# Designing a minibinder for a PAC domain-containing protein from Candidatus Campbellbacteria

Target sequence: MDNENKLISEQYKIIAETSPDCIKLFDKDGNLLYINPGGLKEHGLESIESAIAQNWKAVDTIIDADKPAFLEGLKKAQSGEIVTIEIRHNDTVKERETCLETMAPVKSDKGEIIGIFGVSRDITDIKKMEKEIEQKKSALEKQVEEKTRDLKYKIEELEKINSFMVNRELRMVELKRKIDELESKS

Starting binder: MEYYYQDQAVPLVFIAGDGEILDIRESEDEDGIITITADVKMPDGKYKRLVFTYDKKTDLPSVYVYEN

Modelled complex:
Amino acid sequence: MDNENKLISEQYKIIAETSPDCIKLFDKDGNLLYINPGGLKEHGLESIESAIAQNWKAVDTIIDADKPAFLEGLKKAQSGEIVTIEIRHNDTVKERETCLETMAPVKSDKGEIIGIFGVSRDITDIKKMEKEIEQKKSALEKQVEEKTRDLKYKIEELEKINSFMVNRELRMVELKRKIDELESKS
Amino acid sequence: MEYYYQDQAVPLVFIAGDGEILDIRESEDEDGIITITADVKMPDGKYKRLVFTYDKKTDLPSVYVYEN
């Protein structure tokens, strides 16, 4: 074996071992074959052997509302499709509320599905930022609405004053005309 | 984004299992498709070629296992 190829192979092993993402491999029947240390830590599992012994299932970490989307995604991956979905975790997963799950088939050269791999990335902080932006946008829209209403009221007030001033001028012109008329009869 | 595709390529090493990796190489084409290919000699003397691809535009991976 070339020393360069051995080093590259070990590089990918180190990436798996140090990655904060949960990296999983399943056989075609859904049996867990591999889960990296990040995944073990996320799910409170001591080892791959422990996860297998307790029949650990990814779907059991997902809130009931999101289970149908996860199961549909898994079916698509098992049929040969590549799927990326957002799922929310239940209380069995600490510190990770929302994850971006990618599920993809491992195919033979004949196109047969021989396994499924999954990578789960924590997007909780991204989702928190999105929520904060939406809240600020909603608050700003409310402020714009209020200022628009205030301006509309001010315009209506000025229109009333303008109309009063025009009527006052017309009244004064009429009174002057009457005074001039009375004085000339004199 | 580079680190994300590398995480998804990790199963190649695990799928190689107890096989001897004879060659492993990475390339990127002009369309942003990354390909990682590993040539593996299995203990039974058979050869496998493991091919991981990743489309940087769509964040979609694929894995193929070719056997001789």

All structures here are modelled, so read every effect on binding as a prediction rather than a measurement.

## The binder's helix and fourth strand

Q: In trial 1, the binder changes D to L at position 7, L to Y at 22, E to L at 26 and L to I at 60. Would it hold the target more firmly?

A: No, less firmly, by prediction. These mutations span the helix and the first and fourth strands. Neither version settles into a reliable position on the target, so contacts cannot explain the loss. The starting binder remains the current lead.

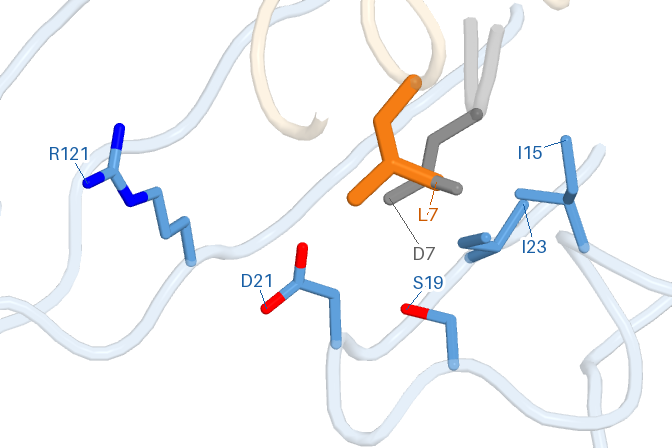
D to L at position 7 near target S19, D21 and I23, with the old side chain gray, the new one orange and target residues blue. Only one of the repeated predictions is pictured each time, with dashes for its possible hydrogen bonds; a bond that most other predictions lack is treated as absent in the text.

Q: Following L to M at position 60 and Y to F at 64, how does the binder compare with the current lead?

A: It is predicted to bind comparably. Both fourth-strand mutations are conservative, the binder's placement stays uncertain, and neither is kept.

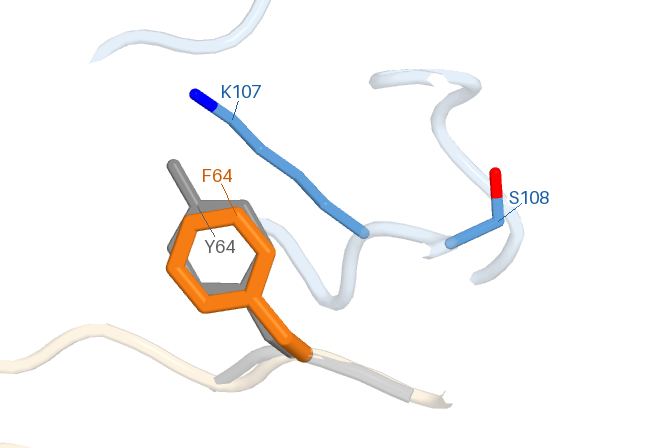
Y to F at position 64, with target K107 and S108.

Q: Do I to F at position 15, D to G at 59 and L to E at 60 improve binding?

A: Yes, predicted binding goes up, and all three are kept. The binder now docks convincingly. Its helix residue F15 rests against target L25 and V106, a hydrophobic pair that plausibly suits an aromatic ring. On the fourth strand, E60 meets target I82, while G59 makes no lasting contact. No single mutation can claim the gain.

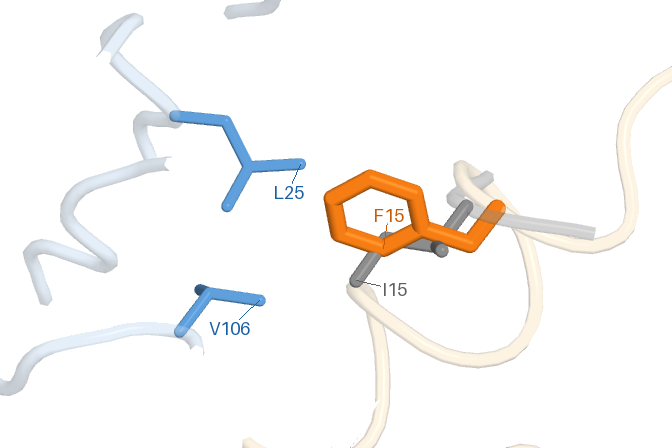
I to F at position 15, with target L25 and V106.

## The first strand and neighboring surfaces

Q: Is it correct that E to S at position 20, I to R at 21 and D to N at 23 outperform the current lead?

A: Incorrect; the variant is predicted to underperform badly, with no dependable docking. In the current lead's first strand, I21 lies against target S9, D23 grazes target N5, and E20 has no regular partner. Replacing hydrophobic I21 with a long, charged side chain may be the problem, though all three mutations shift the charge.

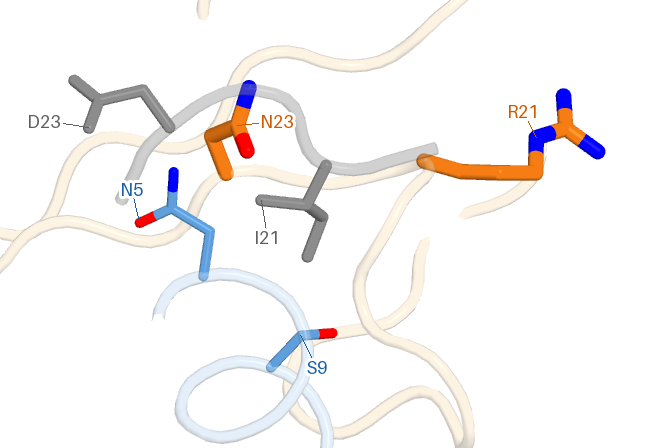
I to R at position 21 and D to N at 23, overlaid on the earlier design's pose, with target N5 and S9.

Q: With D to Y at position 7, F to L at 15 and V to I at 63, would the binder grip more firmly?

A: No, about as firmly in the model, so the current lead stays. Binder D7 hydrogen-bonds to target S19 but sits near the like charge of target D21. Y7 gives up both the bond and the repulsion, lying against target I15, S19 and P20. Binder L15 retains target L25 but loses V106. Binder I63, like V63, touches target V106 and F117 and bonds to the K107 backbone. Gains and losses may cancel.

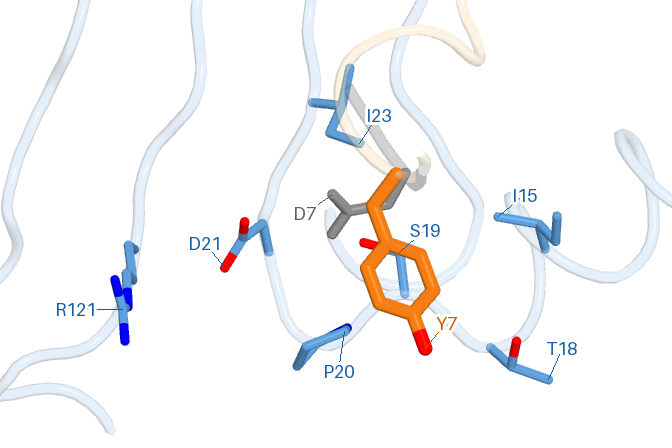
D to Y at position 7, with target I15, S19, P20 and D21.

Q: Following Q to L at position 8, F to W at 15, P to Q at 61 and V to I at 63, how does binding compare?

A: It is predicted to be far worse, and the docking becomes uncertain. In the current lead, Q8 touches target F117 and V119, and P61 touches target T102 and F117. Binder I63 was tolerated in trial 5, so suspicion falls on the others. Perhaps W15 is too bulky, or flexible, polar Q61 fits less well than proline.

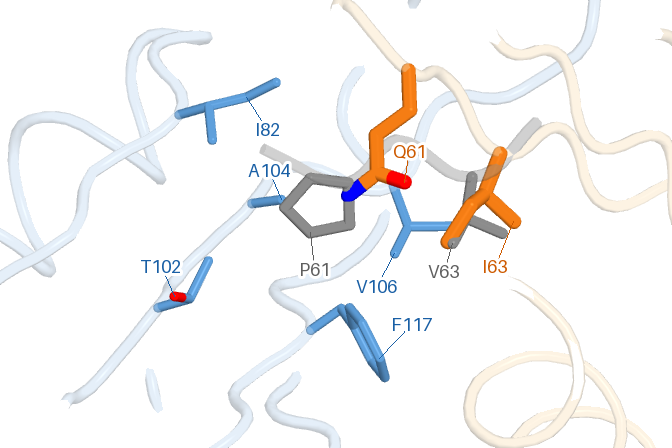
V to I at position 63 and P to Q at 61, with target T102, V106 and F117.

## The strand pairing and the helix face

Q: Do I to Q at position 24, V to I at 65 and Y to H at 66 make the binder bind better?

A: No, it is predicted to bind much worse, without a trustworthy placement. The current lead's I24 nestles against target N5, I8 and Y12. Its V65 forms backbone hydrogen bonds with target K107 and D109 and touches I114, while its Y66 leans on target D109. Polar Q24 and altered strand side chains could unsettle both regions at once.

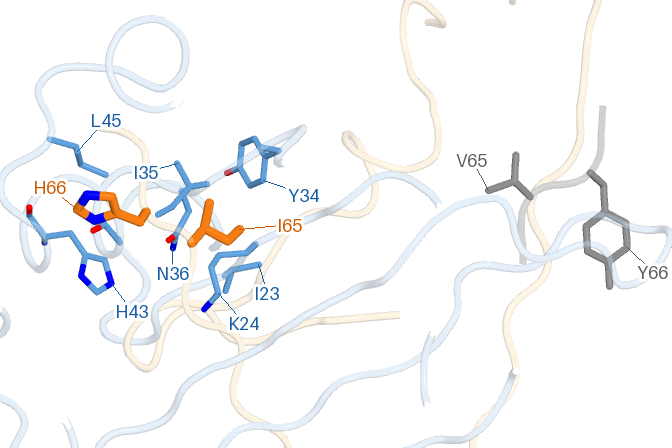
V to I at position 65 and Y to H at 66, overlaid on the earlier design's pose, with target I23, K24 and Y34.

Q: Does a variant with V to A at position 10, F to Y at 14 and I to F at 21 outperform the current lead?

A: It does, by prediction, and becomes the current lead. Binder A10 only brushes target A16, I23 and Y34, which V10 pressed against. Binder Y14 keeps target L25, L33 and Y34, and binder F21 keeps target S9. A smaller residue at 10 might let the helix settle, but the contacts offer no clear explanation.

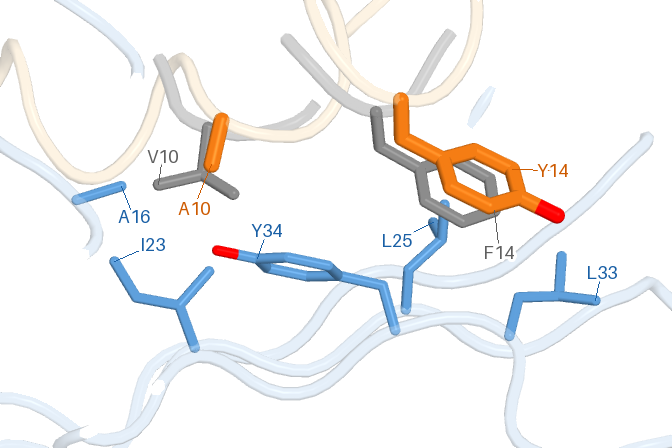
F to Y at position 14 and V to A at 10, with target A16, I23, L25, L33 and Y34.

Q: Given E to Q at position 26, P to I at 61 and Y to L at 66, would the binder hold on more firmly?

A: No, much less firmly in the prediction, with no reliable docking. Binder E26 had hydrogen-bonded to target Y12, and neutral glutamine may be a weaker acceptor. Also replaced are the binder's P61 ring against target T102 and F117 and its Y66 ring against target D109. Any of these could matter.

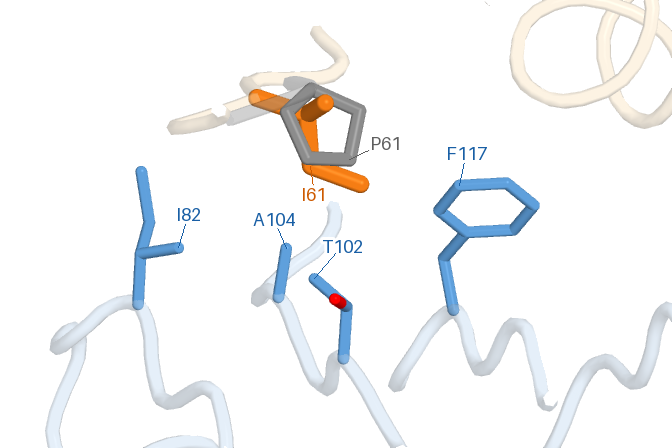
P to I at position 61, with target T102, A104 and F117.

Q: After Y to F at position 4, D to E at 7, Y to F at 14 and P to A at 61, how does the binder compare?

A: Predicted binding is far worse, and its placement is again uncertain. Binder Y4 only skimmed target R121, and F14 docked in earlier designs. Binder E7 lengthens a negative side chain that already sat near target D21, while A61 offers less surface to target T102 and F117. Either is a plausible cause.

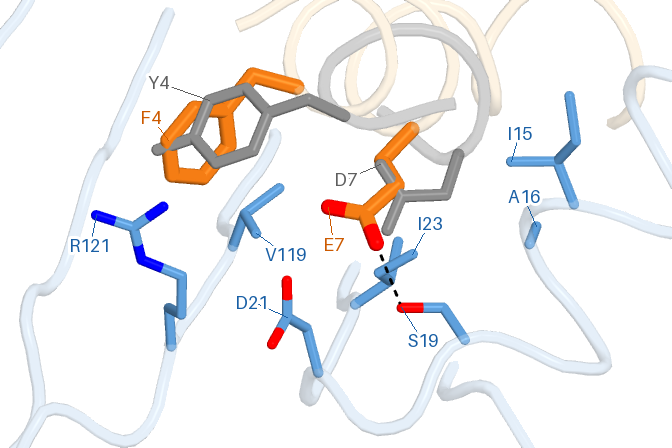
D to E at position 7 and Y to F at 4, with target S19, D21 and R121.

## Around target F117 and Y12

Q: Do D to Q at position 7, P to F at 11, T to E at 53 and V to P at 63 improve binding?

A: Yes, computed binding rises, and all four are carried forward. Neutral Q7 trades its predecessor's bond to target S19 for contact with target F117 and V119, and the charge conflict with D21 disappears. Binder P63 adds target P105 while keeping V106, F117 and the K107 backbone bond. Binder F11 only grazes target V106 and F117, though replacing proline may steady the helix. Third-strand E53 has no lasting partner. The helix also gains contacts with target I15, S19 and P20, and the credit belongs to the set.

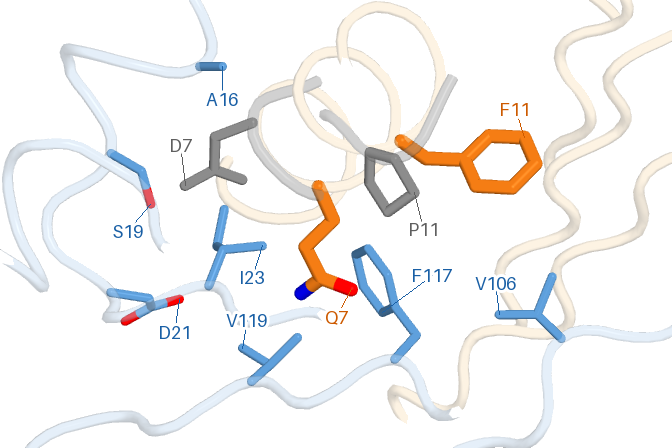
D to Q at position 7 and P to F at 11, with target D21, V106, F117 and V119.

Q: Is it correct that Q to F at position 8 and I to L at 36 outperform the current lead?

A: Correct; the pair is predicted to do better and is kept. Binder position 8 has no persistent target contact before or after, and second-strand L36 loses the contact I36 had with target Y12. Binder V13 newly reaches target Y34, so the benefit may be indirect, through the binder's own packing.

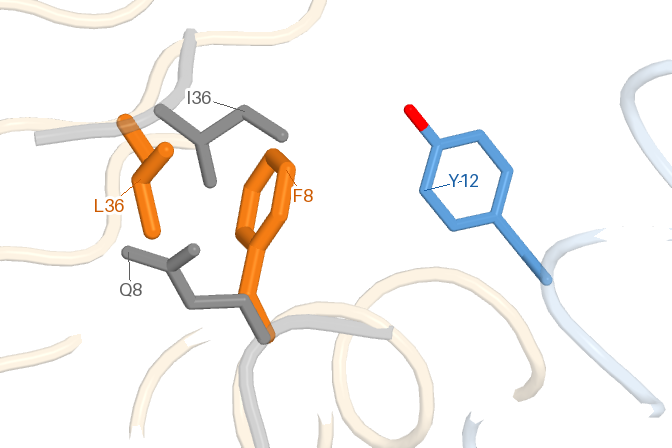
I to L at position 36 and Q to F at 8, with target Y12.

Q: With Y to S at position 3, V to I at 13 and P to S at 63, would the binder grip more firmly?

A: No, less firmly, the model suggests. Binder S3 loses target P20 and scarcely reaches R121, while binder I13 keeps target K13 and Y34 but loses Y12. Binder S63 preserves the K107 backbone bond yet gives up target P105, V106 and F117. The backbone bond probably needs nonpolar packing alongside it.

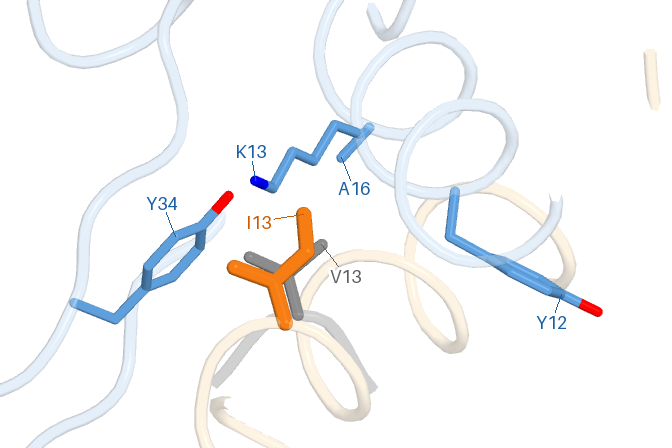
V to I at position 13, with target Y12, K13 and Y34.

## The helix's N-terminal half and the adjoining sheet

Q: Following Q to N at position 7, F to I at 21 and E to K at 60, how does binding compare?

A: It is predicted to be worse. The shorter N7 reaches target F117 but not V119. In the current lead, F21 lies against target I8 and Y12 and makes a backbone hydrogen bond to N5; I21 touches only I8 and S9. Binder K60 still meets target I82. Shorter reach at 7 and 21 may explain the drop, though the charge reversal could contribute.

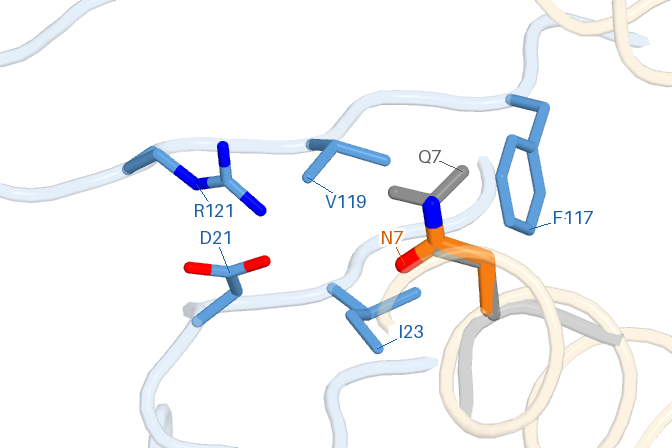
Q to N at position 7, with target F117 and V119.

Q: Do Y to F at position 3, A to I at 9 and G to M at 17 strengthen binding?

A: No, predicted binding falls sharply. Binder F3 keeps target R121 and exchanges P20 for D21 and V119. Binder I9 touches target Y12, I15 and A16, just as A9 did. In the loop, M17 grazes target K13 where G17 grazed S9. Binder Q6 loses target I15 and S19, and binder A10 loses target Y34, suggesting that added bulk displaces the helix.

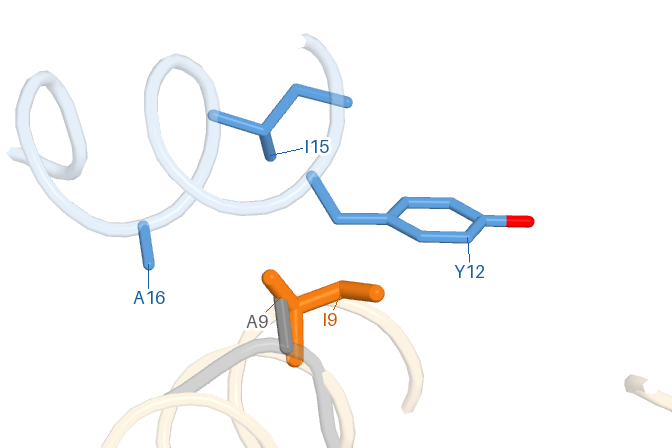
A to I at position 9, with target Y12, I15 and A16.

Q: Does the variant with Q to W at position 7 and A to R at 9 outperform the current lead?

A: No, it is predicted to underperform. Binder W7 keeps target F117 and V119, adds R121 and hydrogen-bonds to D21. Binder R9 has the same partners as alanine. Yet binder Y3, Q6 and A10 lose target P20, I15 and Y34, respectively. As in trial 15, a larger residue at 9 may shift the helix, outweighing the new contacts.

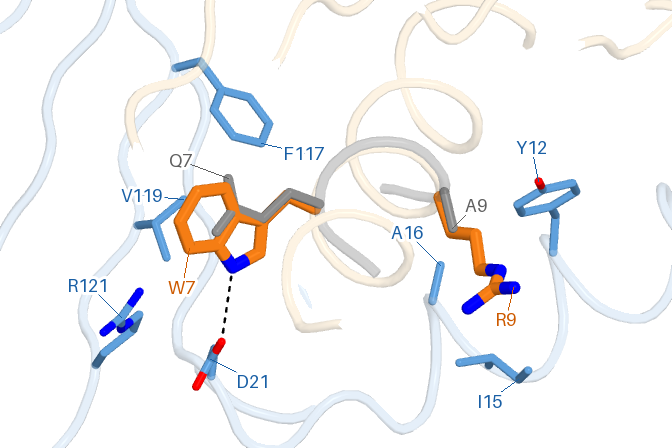
Q to W at position 7 and A to R at 9, with target Y12, I15, D21 and F117.

Q: With F to L at position 11, P to A at 61 and Y to F at 64, would the binder hold more firmly?

A: No, less firmly in the prediction. Binder L11 brushes target L25 instead of V106 and F117. Binder A61 keeps target F117 but loses A104, and F64 lies along target K107 as Y64 did. Losing proline's fit and rigidity is a plausible cause, though not an isolated one.

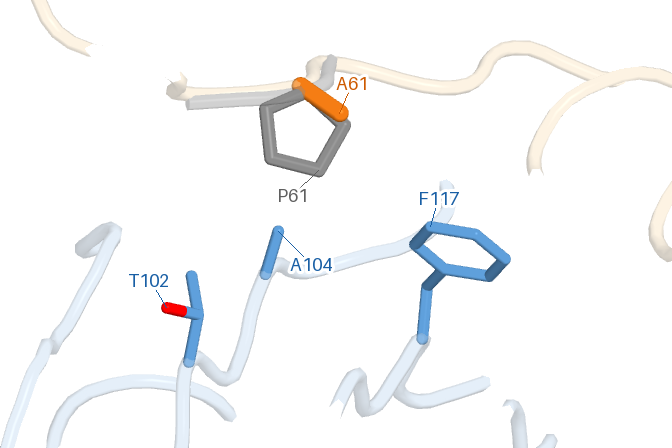
P to A at position 61, with target A104 and F117.

## What this target wants from a binder

The best design comes from trial 12 and combines the mutations of trials 3, 8, 11 and 12. It docks with confidence and is predicted to bind far better than the start.

Final binder: MEYYYQQFAAFLVYFAGDGEFLDIRESEDEDGIITLTADVKMPDGKYKRLVFEYDKKTGEPSPYVYEN

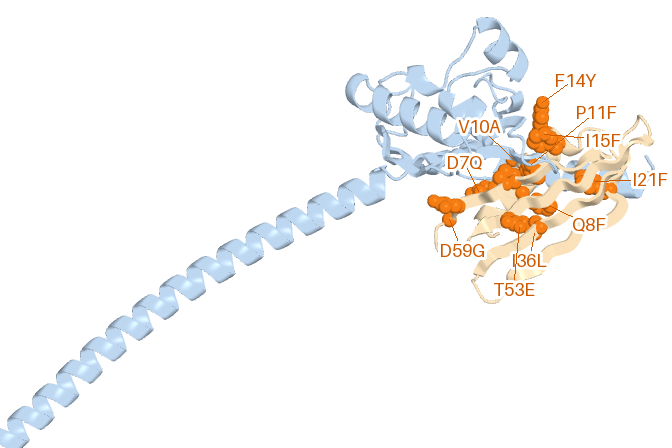
The final complex, with the target pale blue, the binder pale orange and side chains that differ from the start as orange spheres.

Because mutations came in groups, preferences at single positions are inferences. On the binder's helix, the predictions favor aromatic Y3 against target P20 and R121, neutral Q7 reaching target F117 and V119, and small residues at 9 and 10. They favor aromatic Y14 and F15 over the patch formed by target L25, L33, Y34 and V106. On the first strand, they favor hydrophobic F21 and I24 near target Y12.

On the fourth strand, the predictions favor P61 and P63 against target A104, P105, V106 and F117, with positions 63 and 65 bonding to the target's K107 backbone and Y66 resting on target S108 and D109.

They disfavor bulk at binder position 9, negative charge near target D21, polar replacements at 21, 24 and 63, and replacing P61, which accompanied weaker predicted binding every time.